Substitutions in a minibinder against a DUF1566 domain-containing protein

This site on a DUF1566 domain-containing protein from Colwelliaceae posed a problem of mixed chemistry. Nonpolar side chains lay among charged ones, across strands, loops and a little helix, so a binder had to cover greasy surface without stranding polar groups. The starting design was a 94-residue minibinder that met the site with its own strands and loops.

Target sequence: MKFNSTLISVALAGSTFAFSAIAQVETIRGVGSTTQHCVYNVKGTADNQRFNISDDGQSVLDNKTGLTWARCDLGQAWSDEQGRCLGEQEEVNWLDAHKSAQSYTAGGHNDWRVPNIKELYSLVEERCAGPAMNTQVFPSTFYADIYFSSTINNLKATGDSAYAFFSRLGQIQSVSKDDLLKVKYVRD

Starting binder sequence: MLEPEADDGSVREARLTSEGVVIFHVAVDDDDDEDDDEIVWVLIRGGSAEVLGNATDDPDSPEASYTAEFDPASSTVTVTTSSGRTYRVTLVRL

Structure prediction before any mutation:
Amino acid sequence: MKFNSTLISVALAGSTFAFSAIAQVETIRGVGSTTQHCVYNVKGTADNQRFNISDDGQSVLDNKTGLTWARCDLGQAWSDEQGRCLGEQEEVNWLDAHKSAQSYTAGGHNDWRVPNIKELYSLVEERCAGPAMNTQVFPSTFYADIYFSSTINNLKATGDSAYAFFSRLGQIQSVSKDDLLKVKYVRD
Amino acid sequence: MLEPEADDGSVREARLTSEGVVIFHVAVDDDDDEDDDEIVWVLIRGGSAEVLGNATDDPDSPEASYTAEFDPASSTVTVTTSSGRTYRVTLVRL
């Protein structure tokens, strides 16, 4: 008994080899030498469909929370021509993070504020690291940036600490208000 | 809420996701150079552990191979490289 040429078909051999070559981790190149890594086999929590980028590119509506975020970080501005945030991210202490919001006018808005820690944490992309955020929507967040929140650590008697968002894995940690950290502004 | 606590400094940080994935950020050696650090994703499900993937920030480093175990009695997640090096976190309630 002989089998026809269908048993030798290229599609069968190609399909089996392609399956064995599927990477479990997607690598996304960031600005500079760093790369983001995301696993394929976990449901994303901050995919592109969650967000609406404004027509001027300056702000991002989060459809899950109803919050509007500045697309770039304090010290930067979005450039449509280059498709990225230009300028160096500023690092400021906790008080200056709040003061700088008063002069922040991204997208022509004047009601930007420092997010609380729950608002920052809501941006986590749980399947990704380096950073654990959507870097197509928020291209400023680089590798392992650390962001102040407005949430004070009330468990410390000194009152000199606030919670910060550590973007590498998407963690919350307490920091000194005197630390110099980055700021991502939000508005209602 | 469960959060991972590292047993020693070779695990630089770890996180438990809402889907039951523990993410390890581990040192390959004891220096401050994080370029060759590893990220390992481990799914905890049904009392067992499965490595979903791993990556390094150093494009010149060979990709390591990991296995994982979960001990429900101690709530400990252990990842082991093909060379026998281990990294461990314990999931604790806050």

All structures and effects on binding described here were inferred by computation, and none was observed experimentally. Every substitution was made in the binder, and each mutant was compared with its parent, the best design up to that point.

Mutant 1. D35L replaced a loop aspartate that had no stable contact with the target. Computed binding went down. The leucine found no partner either, the binder shifted, and the neighbouring binder residue E34 lost its salt bridge to target R168. The effect appeared indirect, perhaps a change in how this acidic loop lay.

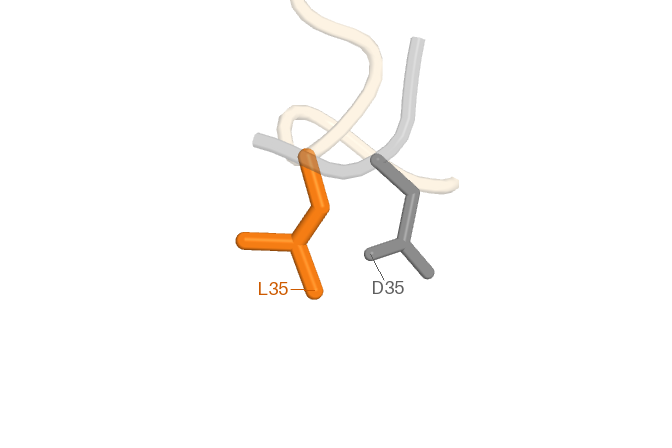
D35L, with no target residue near enough to draw; close-ups show the old side chain in gray, the new one in orange and target residues in blue. In every panel, a dashed line is a polar contact in that particular model; the text counts only contacts that most of the models share.

Mutant 2. F24L changed a strand 3 phenylalanine that made no lasting contact with the target. Predicted affinity was essentially unchanged, and the parent was kept. The binder moved, but the leucine also stayed out of the interface, which probably explained why a smaller hydrophobic side chain was tolerated.

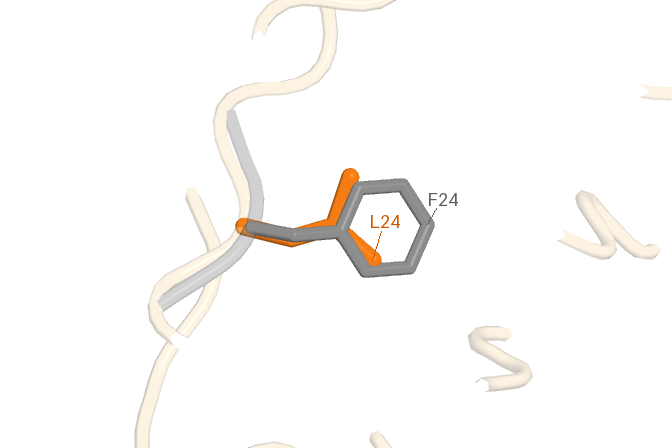
F24L, with no target residue close enough to be shown.

Mutant 3. H25Y altered the next position in strand 3, where histidine packed against target R168 and hydrogen-bonded to it. Predicted binding was much weaker. The binder adopted a different pose, with the tyrosine against target L169 and Q171 instead. The longer aromatic side chain may not have fitted beside R168 in the original arrangement.

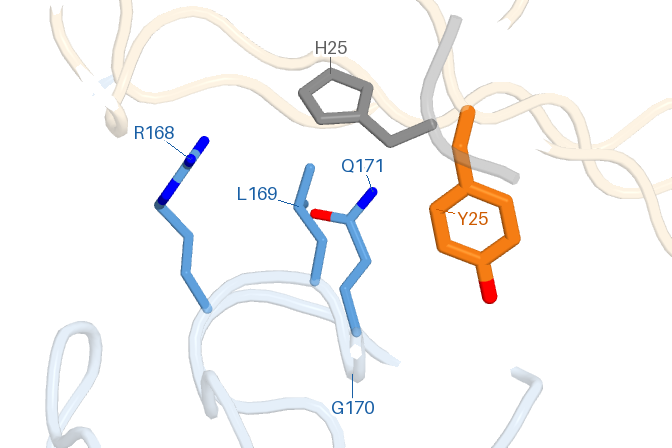
H25Y with target R168, L169, G170 and Q171.

Mutant 4. A14V, R15Y and E19D were made together. In strand 2, A14 formed a backbone hydrogen bond to target Q171. R15 lay against target Y121 and L169 to Q171, hydrogen-bonded to Y121 and the backbone of L169 and G170, and formed a salt bridge with E126. Loop residue E19 only grazed target V42 and E126. The mutant ranked lower. In a shifted pose, V14 kept the backbone bond and D19 brushed target K43. Y15 hydrogen-bonded to target Y121 and E126 but lacked arginine's salt bridge, backbone bonds and packing on Q171. No single substitution could be blamed.

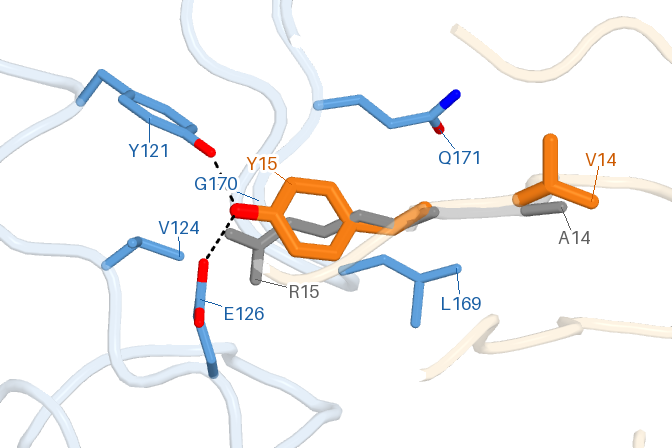
R15Y and A14V with target Y121, V124, E126 and L169 to Q171.

Mutant 5. E13F, I23V and L52Y changed three strands at once. E13 rested on target R168 and L169 and formed a salt bridge with R168, I23 leaned on L169, and L52 lay at the edge of contact with target Q24, V39 and V42. Predicted affinity decreased sharply. No reliable pose emerged, so new contacts could not be assigned. Lost charge pairing, reduced packing and added bulk were all possible causes.

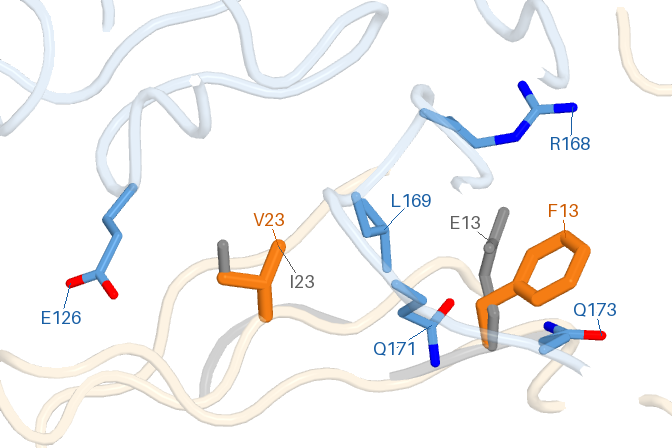
E13F and I23V, laid onto the parent's pose, with target E126, R168, L169, Q171 and Q173.

Mutant 6. E13R reversed the charge of the glutamate that paired with target R168 and touched L169. Computed binding went down. The arginine lay against target Q171 and Q173 instead, hydrogen-bonding to the latter. Binder H25 gained packing on target L169, while binder R15 lost it on G170. Repulsion from target R168 plausibly turned the new side chain away.

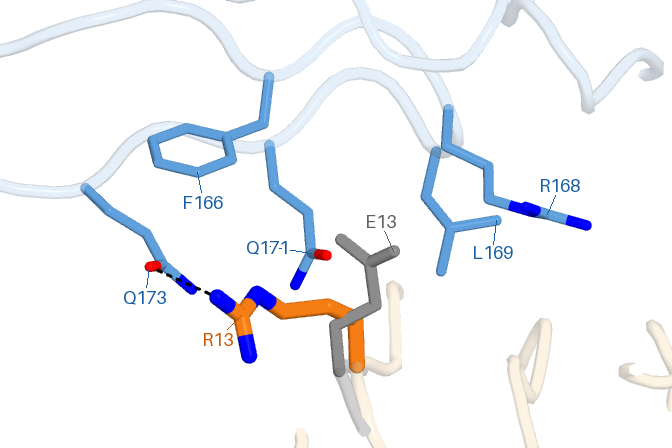
E13R with target F166, R168, L169, Q171 and Q173.

Mutant 7. L52F exchanged the strand 5 leucine that skimmed target Q24, V39 and V42 for an aromatic residue. The mutant ranked far lower, and its placement on the target was too uncertain to interpret. A rigid ring may have been unable to take leucine's place, which could also have contributed to the result for mutant 5.

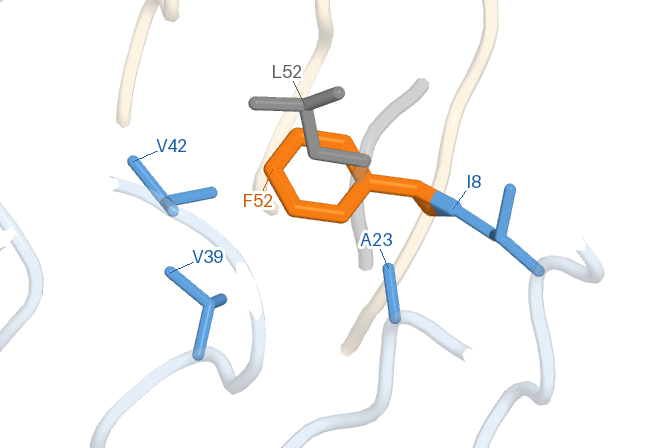
L52F with target I8, A23, V39 and V42.

Mutant 8. E34F removed the loop glutamate that formed a salt bridge with target R168. Predicted binding was about the same, and the substitution was not retained. The phenylalanine made no persistent contact. The bridge therefore seemed to contribute little, as is common for ion pairs on flexible loops, and its loss was unlikely to explain mutant 1 alone.

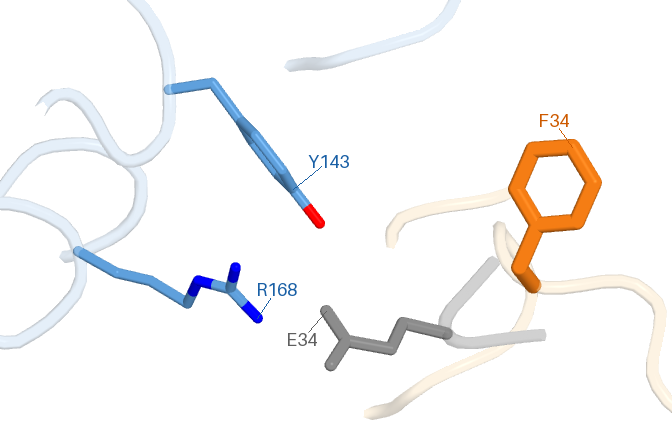
E34F with target Y143 and R168.

Mutant 9. A14Y enlarged the strand 2 alanine whose backbone hydrogen-bonded to target Q171. Predicted affinity decreased. That bond survived and the ring added no contact, while the adjacent binder residue R15 lost its salt bridge to target E126. Extra bulk may have disturbed how this strand sat against the target.

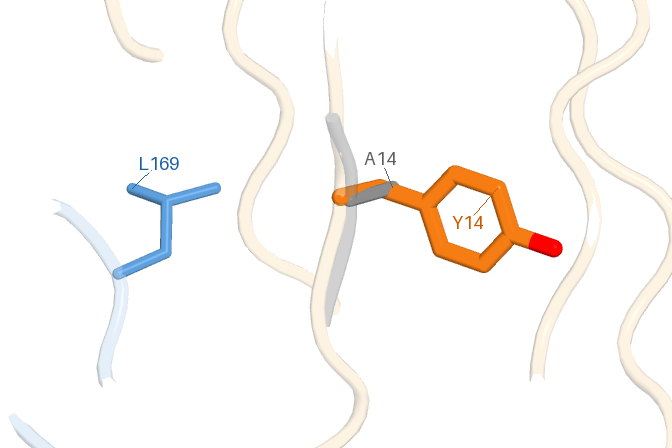
A14Y with target L169.

Mutant 10. A55M lengthened a strand 5 alanine that sat against target H37. Predicted binding was weaker. The methionine reached target V25 as well as H37, but the binder shifted and its D57 lost a hydrogen bond to H37. The longer side chain probably gained its contact by displacing an already close-fitting strand.

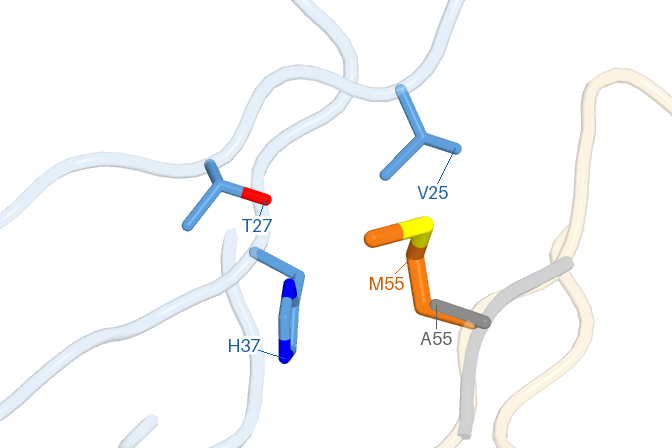
A55M with target V25, T27 and H37.

Mutant 11. E19Q converted the loop glutamate that grazed target V42 and E126 into its neutral amide. Computed binding went up, and this mutant became the parent. The glutamine packed against target K43 and hydrogen-bonded to both the K43 backbone and E126. The likely reason was that the amide removed a negative charge near E126 and supplied hydrogen-bond donors, which a carboxylate lacks.

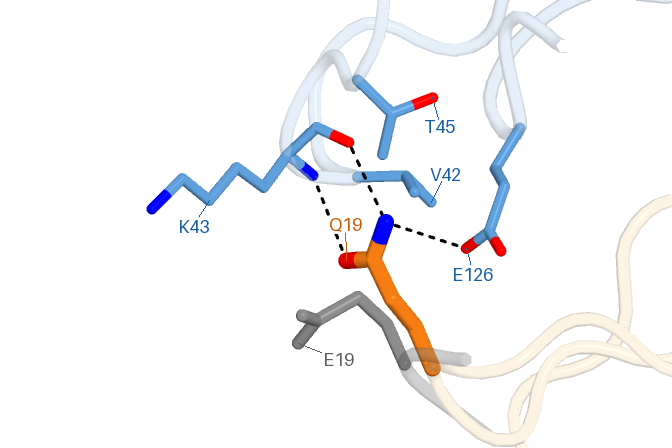
E19Q with target V42, K43, T45 and E126.

Mutant 12. H25T, D35L and S83E were combined. H25 lay against target R168, whereas loop residues D35 and S83 had no regular partners. The mutant ranked lower. In a shifted pose, T25 touched target L169, L35 touched target Y143, and E83 remained free. Binder D37 gained a salt bridge to target R168 as binder E13 lost one, and binder R15 and I39 gained contacts with target G170 and A129, respectively. D35L had been unfavourable alone, but its share here could not be separated.

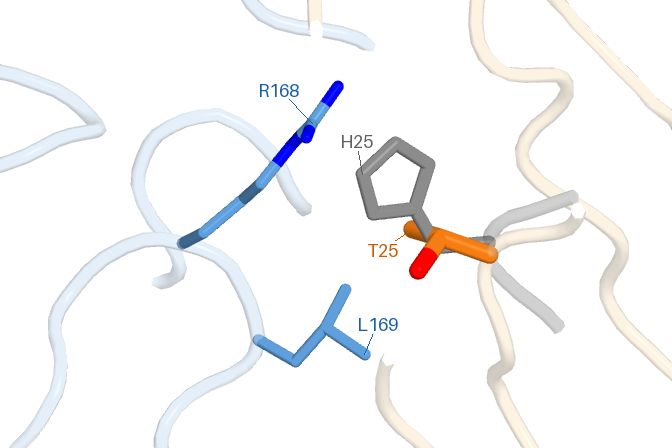
H25T with target R168 and L169.

Mutant 13. S48R replaced a strand 5 serine that lay clear of the target. Computed binding held level, and the parent was unchanged. The arginine also failed to engage the target, so its charge presumably had nothing to act on.

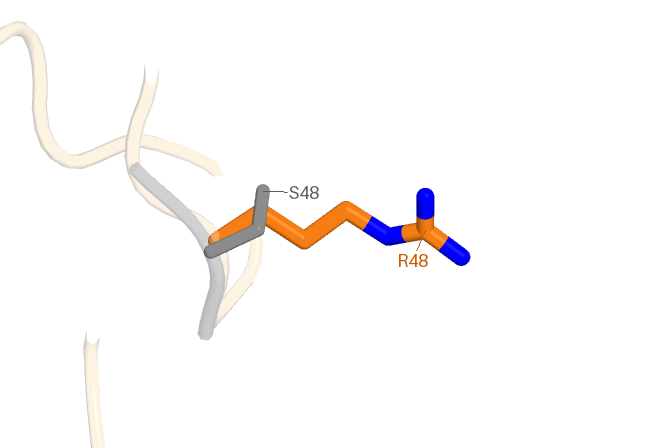
S48R, with no target residue within drawing range.

Mutant 14. A14K, L52A and T56P were introduced together. The backbones of A14 and strand 5 residue T56 hydrogen-bonded to target Q171 and H37, respectively, and L52 lightly touched target Q24, N41 and V42. Predicted affinity decreased greatly. Both backbone bonds persisted, and A52 remained marginal. Binder R15, V21 and I23 gained contacts, but binder W41 lost its packing on target V25 and binder D57 its bond to H37. A shortened side chain or a proline might have unsettled strand 5, although neither was tested alone.

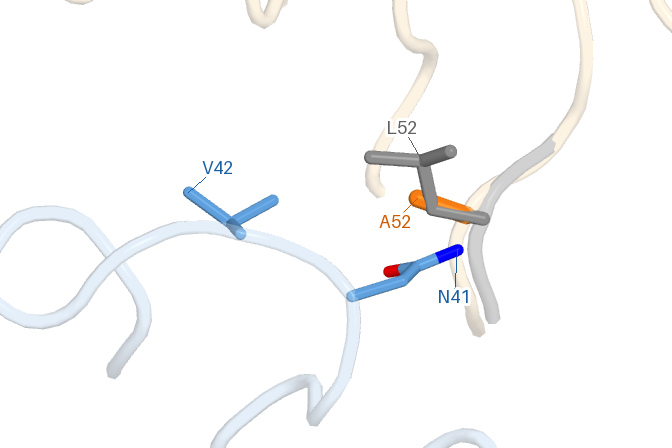
L52A with target N41 and V42.

Mutant 15. L43R, D57I and L94V changed a strand 4 position and two loop positions. Only D57 had engaged the target, through a hydrogen bond to H37. Predicted binding was stronger, and all three substitutions passed into the new parent. R43 hydrogen-bonded to the backbone of target N41, I57 bonded to target H37 through its own backbone, and V94 made no steady contact. Binder E13, I23 and P59 gained packing on target Q171, L169 and T35, respectively. Positions 43 and 57 were the likelier contributors, but their effects were not isolated.

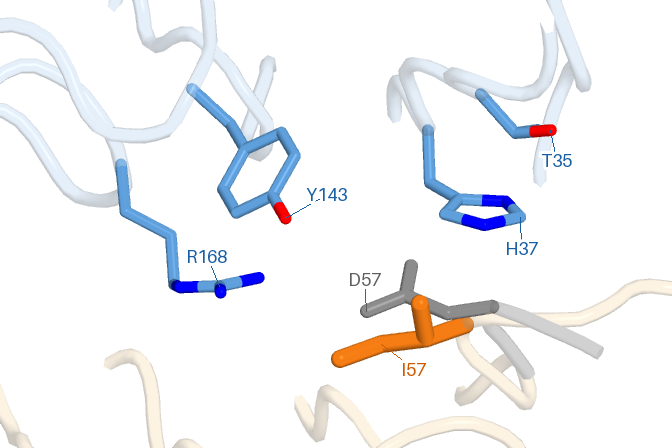
D57I with target T35, H37, Y143 and R168.

Mutant 16. W41Y, R43L and L52Q were made together. In strand 4, W41 covered target V25, H37, V39 and A129 and hydrogen-bonded to the R127 backbone. R43 bonded to the backbone of target N41, and L52 skirted target Q24, V39, N41 and V42. Computed binding went down steeply. The binder shifted, and Y41 packed only on target V39, although it bonded to the backbone of H37 and A129. L43 lost contact, and Q52 packed against and bonded to target N41. Binder E13 and I23 lost packing, and binder Q19 lost its bond to target E126. The new polar contacts may not have compensated for tryptophan's broad surface, but the other substitutions could also have been responsible.

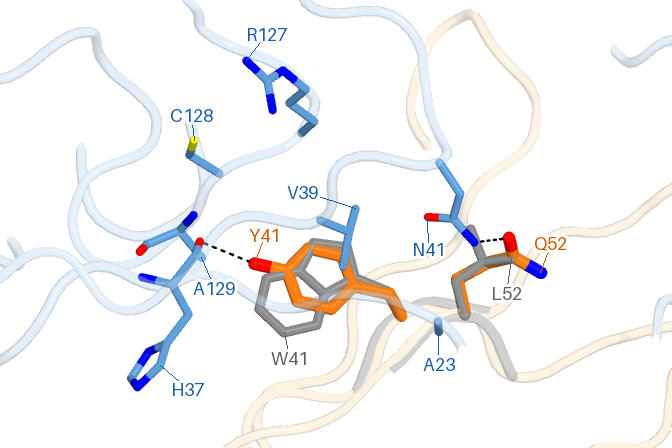
W41Y and L52Q with target A23, H37, V39, N41 and R127 to A129.

Mutant 17. Q19Y, E34N and I39V replaced the glutamine bonded to target K43 and E126, the glutamate paired with target R168, and a strand 4 isoleucine resting on target A129. The mutant ranked much lower. In a shifted pose, Y19 lay against target V39, V42, E126 and R127 and bonded to the E126 backbone, while N34 and binder V39 kept only faint contact. Binder L52 engaged target Q24, but binder E13 and R15 lost packing on Q171, and W41 lost its bond to target R127. Because E34 had been dispensable in mutant 8, positions 19 and 39 were the more probable causes.

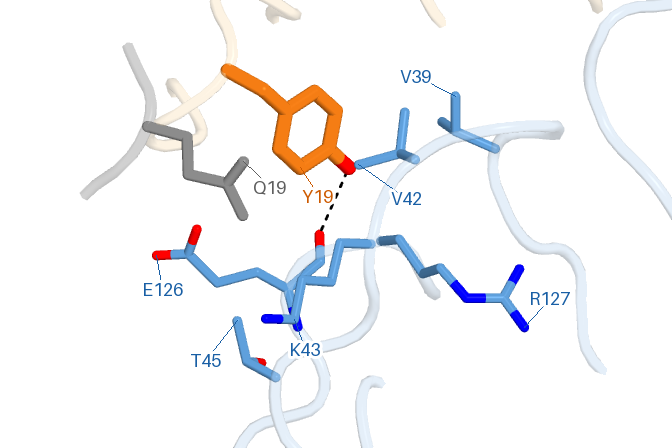
Q19Y with target V39, V42, K43, T45, E126 and R127.

Mutant 18. R15L replaced the arginine that lay across target Y121, V124 and L169 to Q171 and hydrogen-bonded to Y121 and the backbone of L169 and G170. Predicted affinity was about the same, and the parent was retained. The leucine kept only the packing on target L169 to Q171. Binder E13 also lost contact with target Q171, and W41 its bond to target R127. The contacts did not readily explain this tolerance, though arginine's hydrogen bonds may have done little more than repay the cost of shedding water.

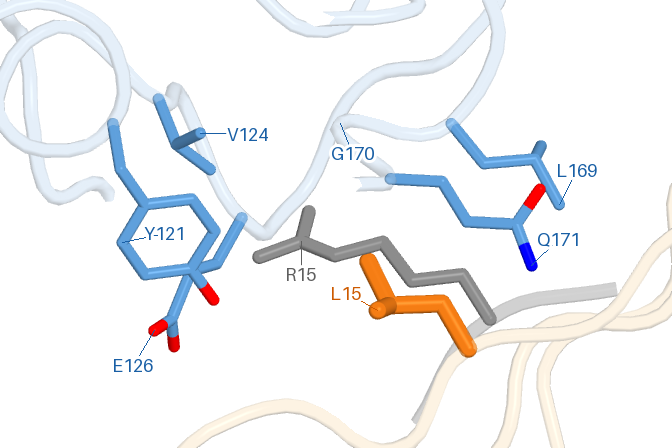
R15L with target Y121, V124, E126 and L169 to Q171.

The best design was mutant 15, which carried E19Q, L43R, D57I and L94V. It ranked far higher than the starting design, and its interface was predicted with confidence.

Final binder sequence: MLEPEADDGSVREARLTSQGVVIFHVAVDDDDDEDDDEIVWVRIRGGSAEVLGNATIDPDSPEASYTAEFDPASSTVTVTTSSGRTYRVTLVRV

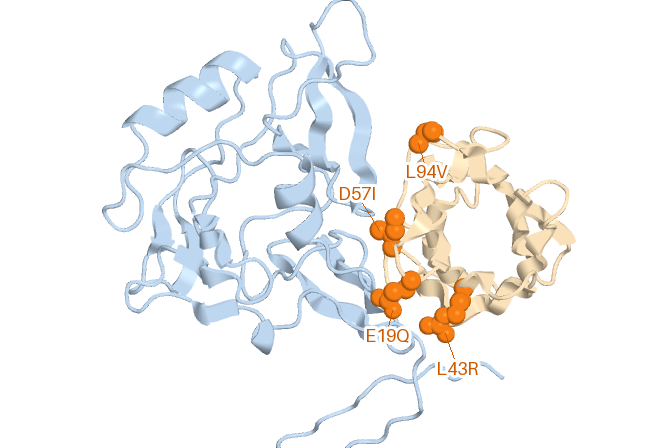
The final complex, with the target in pale blue, the binder in pale orange and side chains that differ from the start as orange spheres.

The predictions favoured a binder that combined close packing with hydrogen bonds to the target's backbone. Binder E13, R15, I23 and H25 surrounded the target's R168 to Q171 segment. Glutamate was preferred to arginine at 13, even though its salt bridge was absent from the final model, and histidine to tyrosine at 25. Position 15 accepted arginine or leucine, both able to lie along target L169 to Q171. Near target E126 and K43, the favoured loop had binder T17 and S18 followed by a neutral amide at 19, the only substitution that improved predicted binding by itself.

Across the site, the favoured arrangement placed the broad ring of binder W41 over target V25, H37, V39 and A129, with binder I39 against A129. Arginine at 43 and isoleucine at 57 were supported only as part of a combination. The predictions argued against enlarging the alanines at 14 and 55, putting leucine at 35, or replacing L52: every mutant altered there ranked far lower despite leucine's slight contact, although only phenylalanine was tested alone. The substitutions tried singly at 24, 34 and 48 made little difference.